Ranking minibinder variants against a DUF1016 N-terminal domain-containing protein

The target, a DUF1016 N-terminal domain-containing protein from Eubacteriales (possibly one domain of it): MRQFYCTFLIRDTLCPELSWSHYRVLMRINDEQARRFYMEECAKAAWSVRQLERQINTMYYQRILASQDKNG

The starting design, an 87-residue minibinder: DSYYERRKRLQIEVIKIFTRSLVRRYRKKFGGRFRRIERLVERNIDYVANVMYNRAKEAFLDDENEKDDKKIERLFIREFFNFIAAN

This is the structural model for those sequences.
Amino acid sequence: MRQFYCTFLIRDTLCPELSWSHYRVLMRINDEQARRFYMEECAKAAWSVRQLERQINTMYYQRILASQDKNG
Amino acid sequence: DSYYERRKRLQIEVIKIFTRSLVRRYRKKFGGRFRRIERLVERNIDYVANVMYNRAKEAFLDDENEKDDKKIERLFIREFFNFIAAN
């Protein structure tokens, strides 16, 4: 059984709710660390589903890791 | 595990996460019953998520390119409240 609540318990404060569309897009990401990053950034920045897809498609997370820039 | 089994497990895990978010989304509606409903849903999370998964699969096939996410979300919310009402 996977961790039931670990991903979302980090965010126990009131945050914009992600729609099912956001979760479906996030589900396509195979790398768990990348998936968690995009979910957290998406909720924090209140990205629309299209903005989330664009960030994933342009490999935003990978570019941040490659630059070793701490833009979170 | 086959590709389909890993994918199914991931889909079900994501549905569980969404279902738990529904409990919080409707906290004000539940009022004083919130903690009872939270525990009820958590105790039954595997069952509820599998019902939702099967309903979505029946309605939209197991194609990740199926596109009417608003219909799927409404379906999940309806299944969520059907479960609450039955328990």

The target site comprises Asp12, Trp20, Ser21, Tyr23, Arg24, Met27, Arg35 and Met39 in helices, and Glu17, Leu18, Ser19, Ile29 and Asn30 in loops. All structures and binding effects here are model predictions, and experiments might show something different.

Each trial mutates the parent, the best design so far, and is compared with it. Residues belong to the binder unless assigned to the target. The starting design has no reliably modelled position on the target.

Problem: What does Glu38Lys, a charge reversal in helix 2, do?

Solution: It scores above the start and becomes the parent. Lys38 makes no lasting contact with the target, so contacts do not explain the gain.

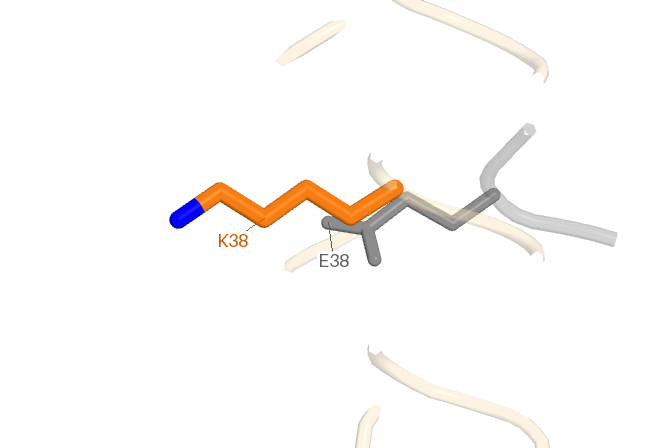
Glu38Lys, with the old side chain gray and the new one orange; target residues, blue in close-ups, are too distant to appear here. In every panel, a dashed line is a polar contact in that particular model; the text counts only contacts that most of the models share.

Problem: How does Glu66Trp, in helix 3, fare?

Solution: It ranks worse and is dropped. Glu66 only grazes target Arg24, but with tryptophan the binder cannot be placed reliably. An acid near that arginine may be useful even without close contact.

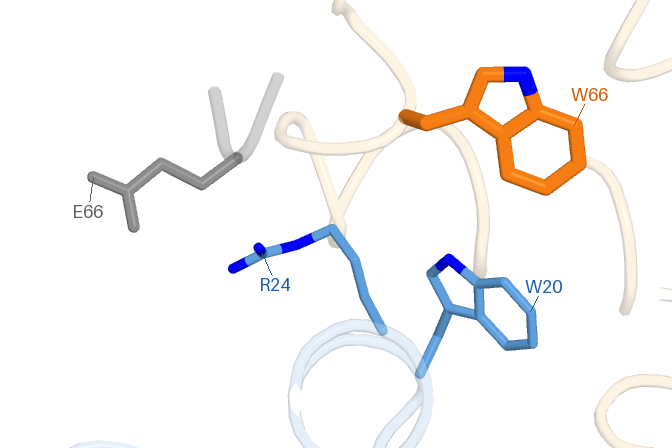
Glu66Trp, overlaid on the parent's pose, with target Trp20 and Arg24.

Problem: What is the effect of Glu66Ile at the same position?

Solution: The predicted effect is negative, and the parent stays. The light contact with target Arg24 gives way to an uncertain pose. Two differently shaped hydrophobic residues both lose, which suggests that the missing charge matters.

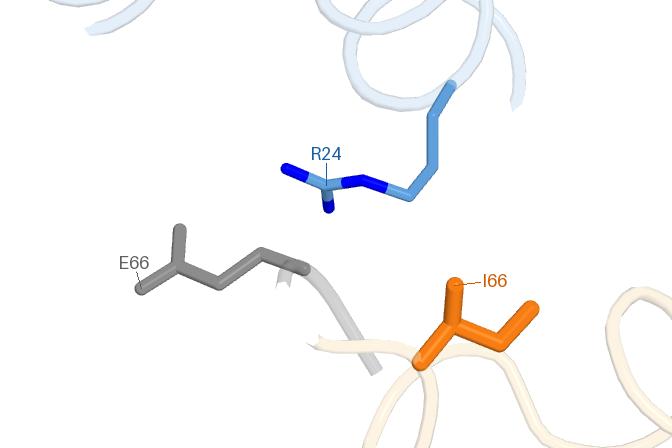
Glu66Ile, overlaid on the parent's pose, with target Arg24.

Problem: How does Arg24Phe, in binder helix 1, compare with the parent?

Solution: It is a better predicted binder and is carried forward. The arginine forms a salt bridge with target Glu17, whereas the phenylalanine rests against target Asp12. An exposed salt bridge often contributes little because water competes for both charges, which may make the trade worthwhile.

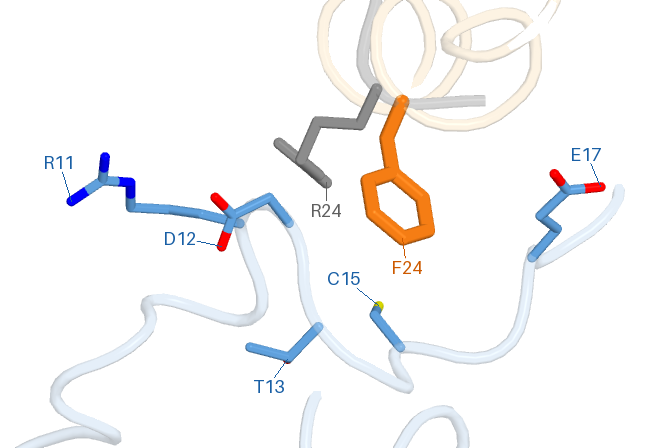
Arg24Phe, with target Arg11, Asp12, Thr13, Cys15 and Glu17.

Problem: Where does Gln11Tyr/Phe18Trp, both in helix 1, rank?

Solution: It ranks far worse and is discarded. In the parent, Gln11 lies against target Met27, and Phe18 against target Trp20 and Tyr23. The variant has no dependable pose. The larger side chains may crowd these contacts, though neither mutation can be blamed alone.

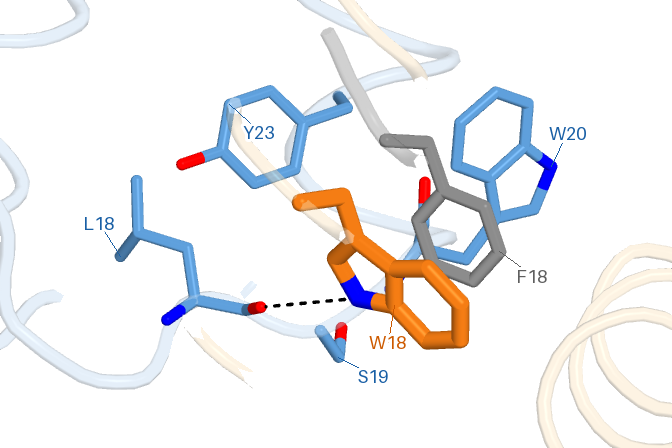
Phe18Trp, with target Leu18, Ser19, Trp20 and Tyr23.

Problem: What follows from Phe76Trp, in helix 3?

Solution: The variant scores far below the parent, so Phe76 stays. Phenylalanine sits against target Trp20, while tryptophan leaves the complex uncertain. Both are aromatic, so the size and shape of the ring probably matter.

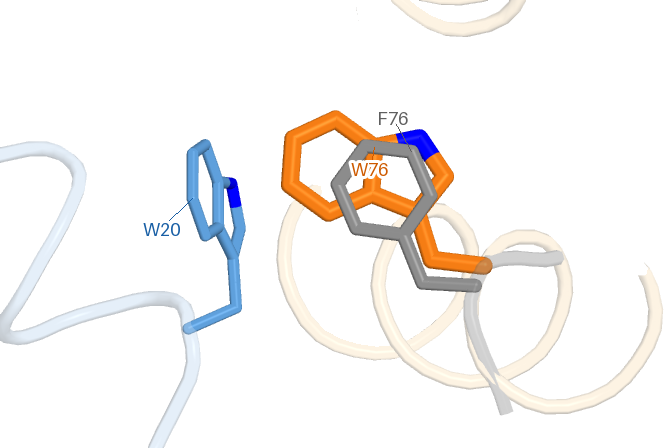
Phe76Trp, with target Trp20.

Problem: How does Lys38Tyr/Glu73Ile, in helices 2 and 3, perform?

Solution: Its predicted effect is strongly negative, and neither mutation is kept. Lys38 has no persistent partner, but Glu73 leans on target Trp20 and hydrogen-bonds to its backbone. The variant cannot be positioned with confidence. An isoleucine side chain cannot form that bond, a plausible cost, although removing the favorable Lys38 may also contribute.

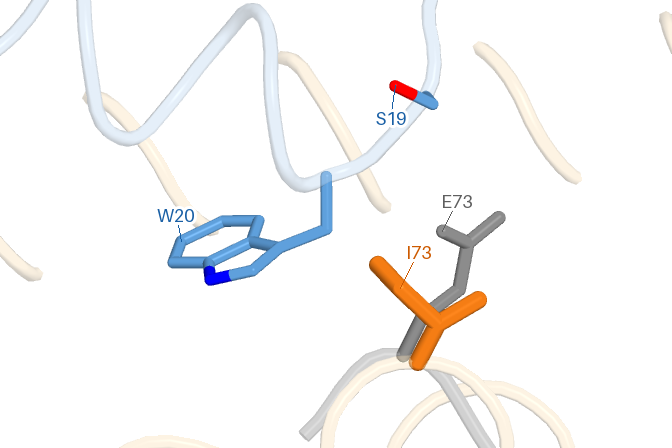
Glu73Ile, overlaid on the parent's pose, with target Ser19 and Trp20.

Problem: What happens with Arg7Glu/Phe76Met, in helices 1 and 3?

Solution: This is a much poorer predicted binder, and the parent stands. Arg7 hydrogen-bonds to the backbone of target Met27 and Phe76 meets target Trp20, whereas the variant's placement is unresolved. Glutamate cannot donate arginine's hydrogen bond, and methionine lacks a flat ring. Either could be responsible.

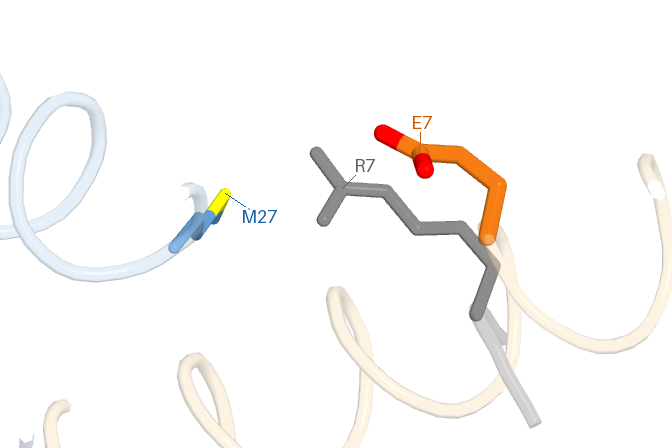
Arg7Glu, with target Met27.

Problem: How does Lys38Asp/Asn65Gln, in helix 2 and a loop, compare?

Solution: It ranks far worse and is set aside. Neither residue at position 38 holds a target contact, and Gln65 loses Asn65's faint touch on target Arg24. The binder shifts, bringing Phe24 against target Pro16. Arg7 loses its hydrogen bond to target Met27, Asp63 leaves that same residue, and Arg25 leaves target Glu17. An acid at position 38 may be unfavorable, as Glu38Lys suggests, but the pair does not isolate this.

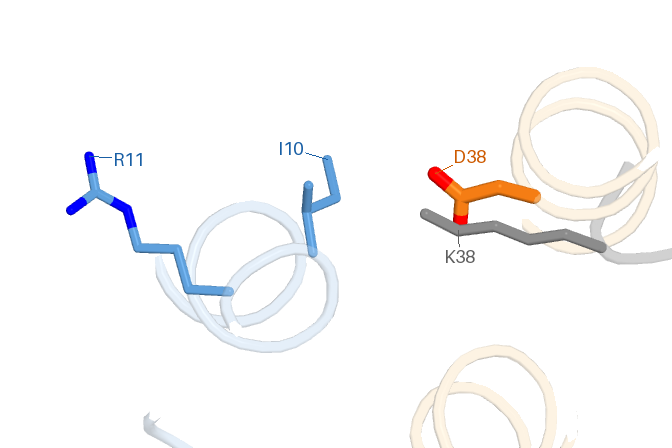
Lys38Asp, with target Ile10 and Arg11.

Problem: What does Glu13Lys/Phe24Pro, both in helix 1, do?

Solution: It scores far below the parent and is dropped. Glu13 has no regular partner, Phe24 contacts target Asp12, and the variant lacks a trustworthy pose. Proline has no backbone amide hydrogen and may disrupt the helix, though the charge reversal could also matter.

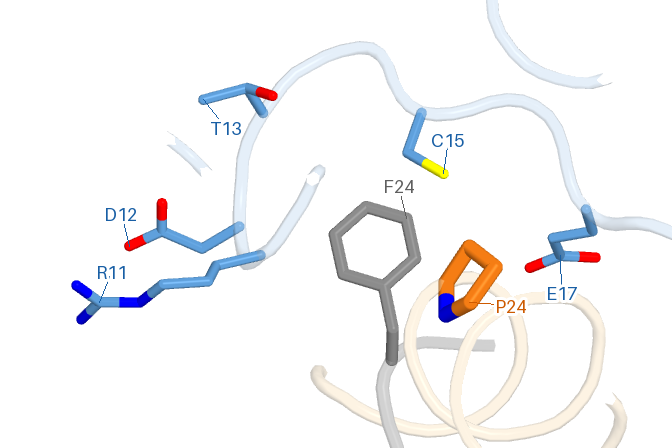
Phe24Pro, overlaid on the parent's pose, with target Arg11, Asp12, Thr13, Cys15 and Glu17.

Problem: What is the effect of Asp68Val, in helix 3?

Solution: The predicted effect is negative, so Asp68 remains. Neither side chain consistently reaches the target. Elsewhere, Glu64 gains packing and a salt bridge with target Arg28, while Asp63 comes away from target Met27. These changes do not clearly explain the result, but they show that a new salt bridge need not mean an improvement.

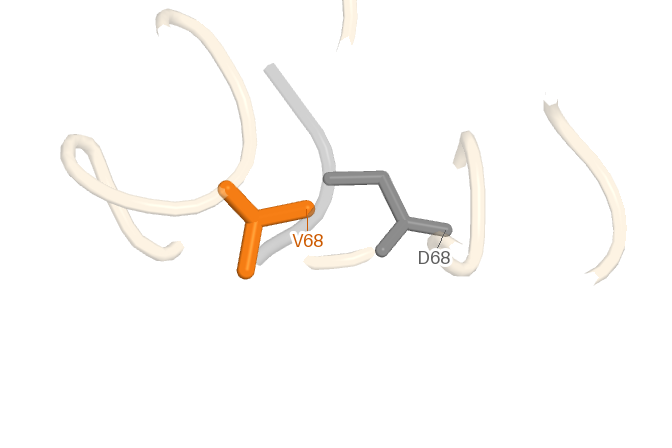
Asp68Val, with no target residue near enough to draw.

Problem: How does Leu10Trp, in helix 1, fare?

Solution: The variant is a far poorer predicted binder and is not kept. Leu10 touches target Met27 and Arg35, while Trp10 retains only the latter. The pose moves, breaking Arg7's hydrogen bond to target Met27 and separating Ile17 from target Met39 and Arg25 from target Glu17. The bulky ring probably pushes helix 1 out of place.

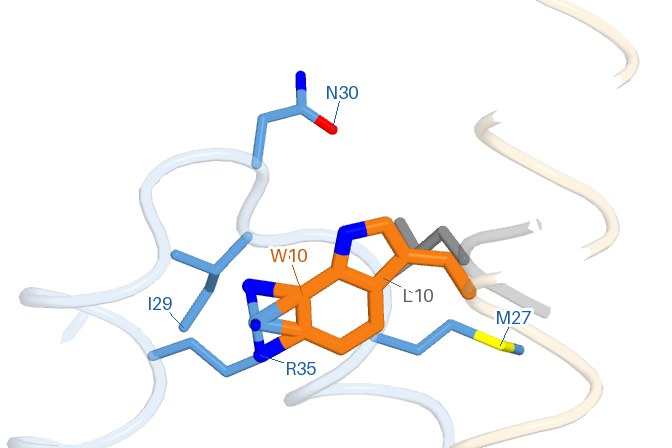
Leu10Trp, with target Met27, Ile29, Asn30 and Arg35.

Problem: Where does Ile17Asp/Asp63Leu, in helix 1 and a loop, rank?

Solution: It ranks better, and both mutations enter the parent. Asp17 lies against target Tyr23 and Met39, just as isoleucine does. Position 63 switches from target Met27 to target Trp20. Arg7 gains a hydrogen bond to target Asn30, while Glu73 loses its bond to the backbone of target Trp20. Leucine against an aromatic ring is a plausible benefit, but the credit cannot be assigned to either mutation.

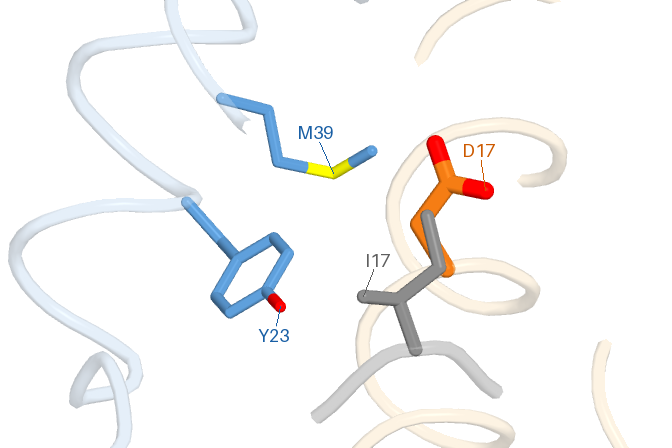
Ile17Asp, with target Tyr23 and Met39.

Problem: What follows from Arg35Glu, in binder helix 2?

Solution: It scores about level with the parent, which is retained. The arginine touches target Met1, and the glutamate finds no stable partner, so that contact appears to contribute little.

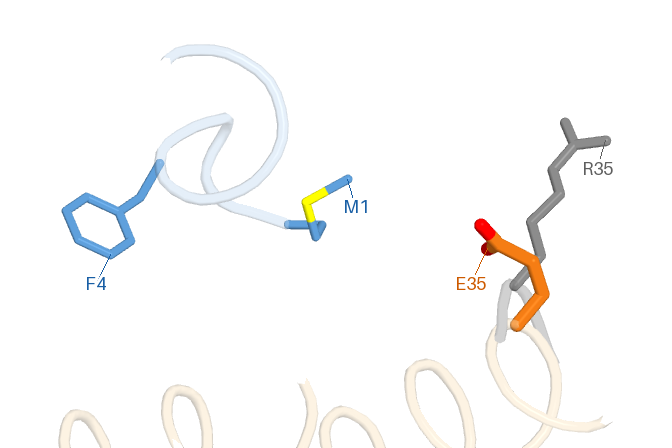
Arg35Glu, with target Met1 and Phe4.

Problem: How does Thr19Ile, in helix 1, perform?

Solution: Its predicted effect is positive, and it is carried forward. Neither residue keeps in contact with the target. Elsewhere, Leu10 now meets target Asn30, binder Ser21 meets target Tyr23, and Glu66 settles against target Arg24, while Val14 leaves target Trp20. The benefit seems indirect, perhaps because isoleucine suits a helix better than threonine does.

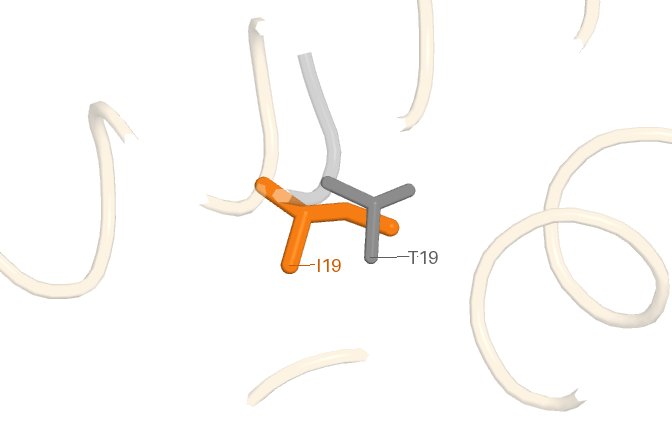
Thr19Ile, with no target residue near enough to draw.

Problem: What happens with Val14Phe/Asp17Arg, both in helix 1?

Solution: The pair scores far below the parent and is discarded. Val14 contacts target Tyr23 and Met27, and Phe14 adds target Leu26, Arg35 and Met39. Arg17 keeps aspartate's contacts with target Tyr23 and Met39. Phe18 gains target Ser19, but Leu10 loses target Asn30, binder Ser21 loses target Tyr23, and Glu64 loses target Met27. Extra bulk at either position may win local contacts at the expense of the wider fit.

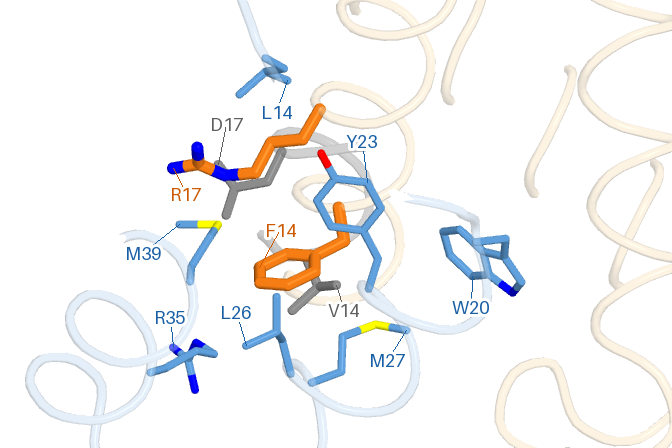
Val14Phe/Asp17Arg, with target residues including Tyr23, Leu26, Met27, Arg35 and Met39.

Problem: How does Arg7Lys/Phe24Leu, both in helix 1, compare?

Solution: It ranks about the same, and the parent is unchanged. Lys7 lacks arginine's hydrogen bond to the backbone of target Met27. Leu24 only brushes target Asp12, as Phe24 does in this parent. Leu10 loses target Met27 and Asn30, and Glu64 also loses target Met27. These contacts may be dispensable, or the two mutations may offset each other.

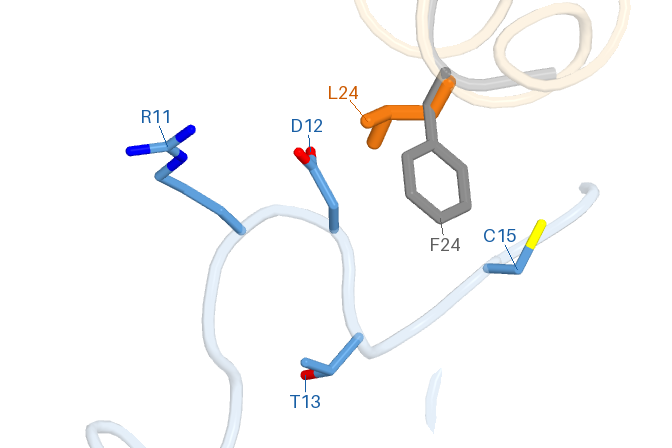
Phe24Leu, with target Arg11, Asp12, Thr13 and Cys15.

The best design overall carries Ile17Asp/Thr19Ile/Arg24Phe/Glu38Lys/Asp63Leu. It ranks far better than the start, and its interface is predicted with confidence.

Its sequence: DSYYERRKRLQIEVIKDFIRSLVFRYRKKFGGRFRRIKRLVERNIDYVANVMYNRAKEAFLDLENEKDDKKIERLFIREFFNFIAAN

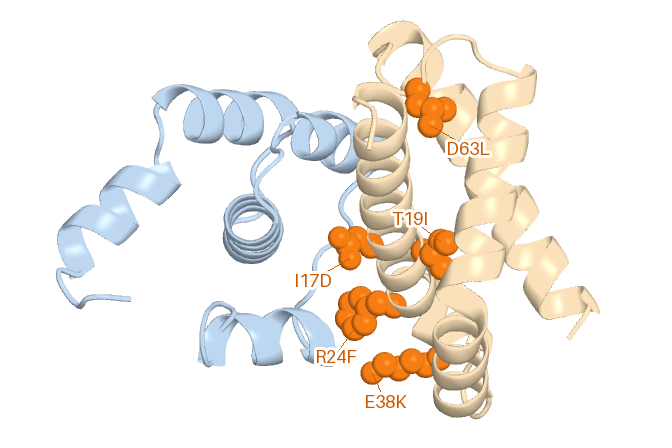
The final complex, with the target pale blue, the binder pale orange and the side chains that differ from the start as orange spheres.

The predictions favor a binder that covers target Trp20, Tyr23 and Met27 with closely fitting, largely nonpolar side chains from helices 1 and 3. Ile15, Phe18, Ile72 and Phe76 gather around target Trp20. Val14, Asp17, Phe18 and binder Ser21 meet target Tyr23, with Asp17 also reaching target Met39. Leu10, Gln11, Val14 and the loop residue Glu64 cover target Met27.

Around this core, the favored design uses polar side chains. The acids Glu66 and Asp69 form salt bridges with target Arg24, and Asp69 hydrogen-bonds to target Ser21. Arg7, Arg25 and Glu73 hydrogen-bond to the target backbone at Met27, Leu18 and Trp20, respectively. Outside the main contacts, the predictions prefer lysine at 38, isoleucine at 19 and phenylalanine at binder position 24, where leucine may also serve. Asp17 and Leu63 are favored as a pair.

The predictions argue against tryptophan at 10 or 76 and against hydrophobic replacements for the acids at 66 and 68. Less certainly, because the evidence comes from paired mutations, they disfavor larger side chains at 11, 14, 17 and 18, proline in helix 1, an acid at 7, isoleucine at 73 and methionine at 76. In these models, preserving the fit across the whole site counts for more than enlarging any one contact.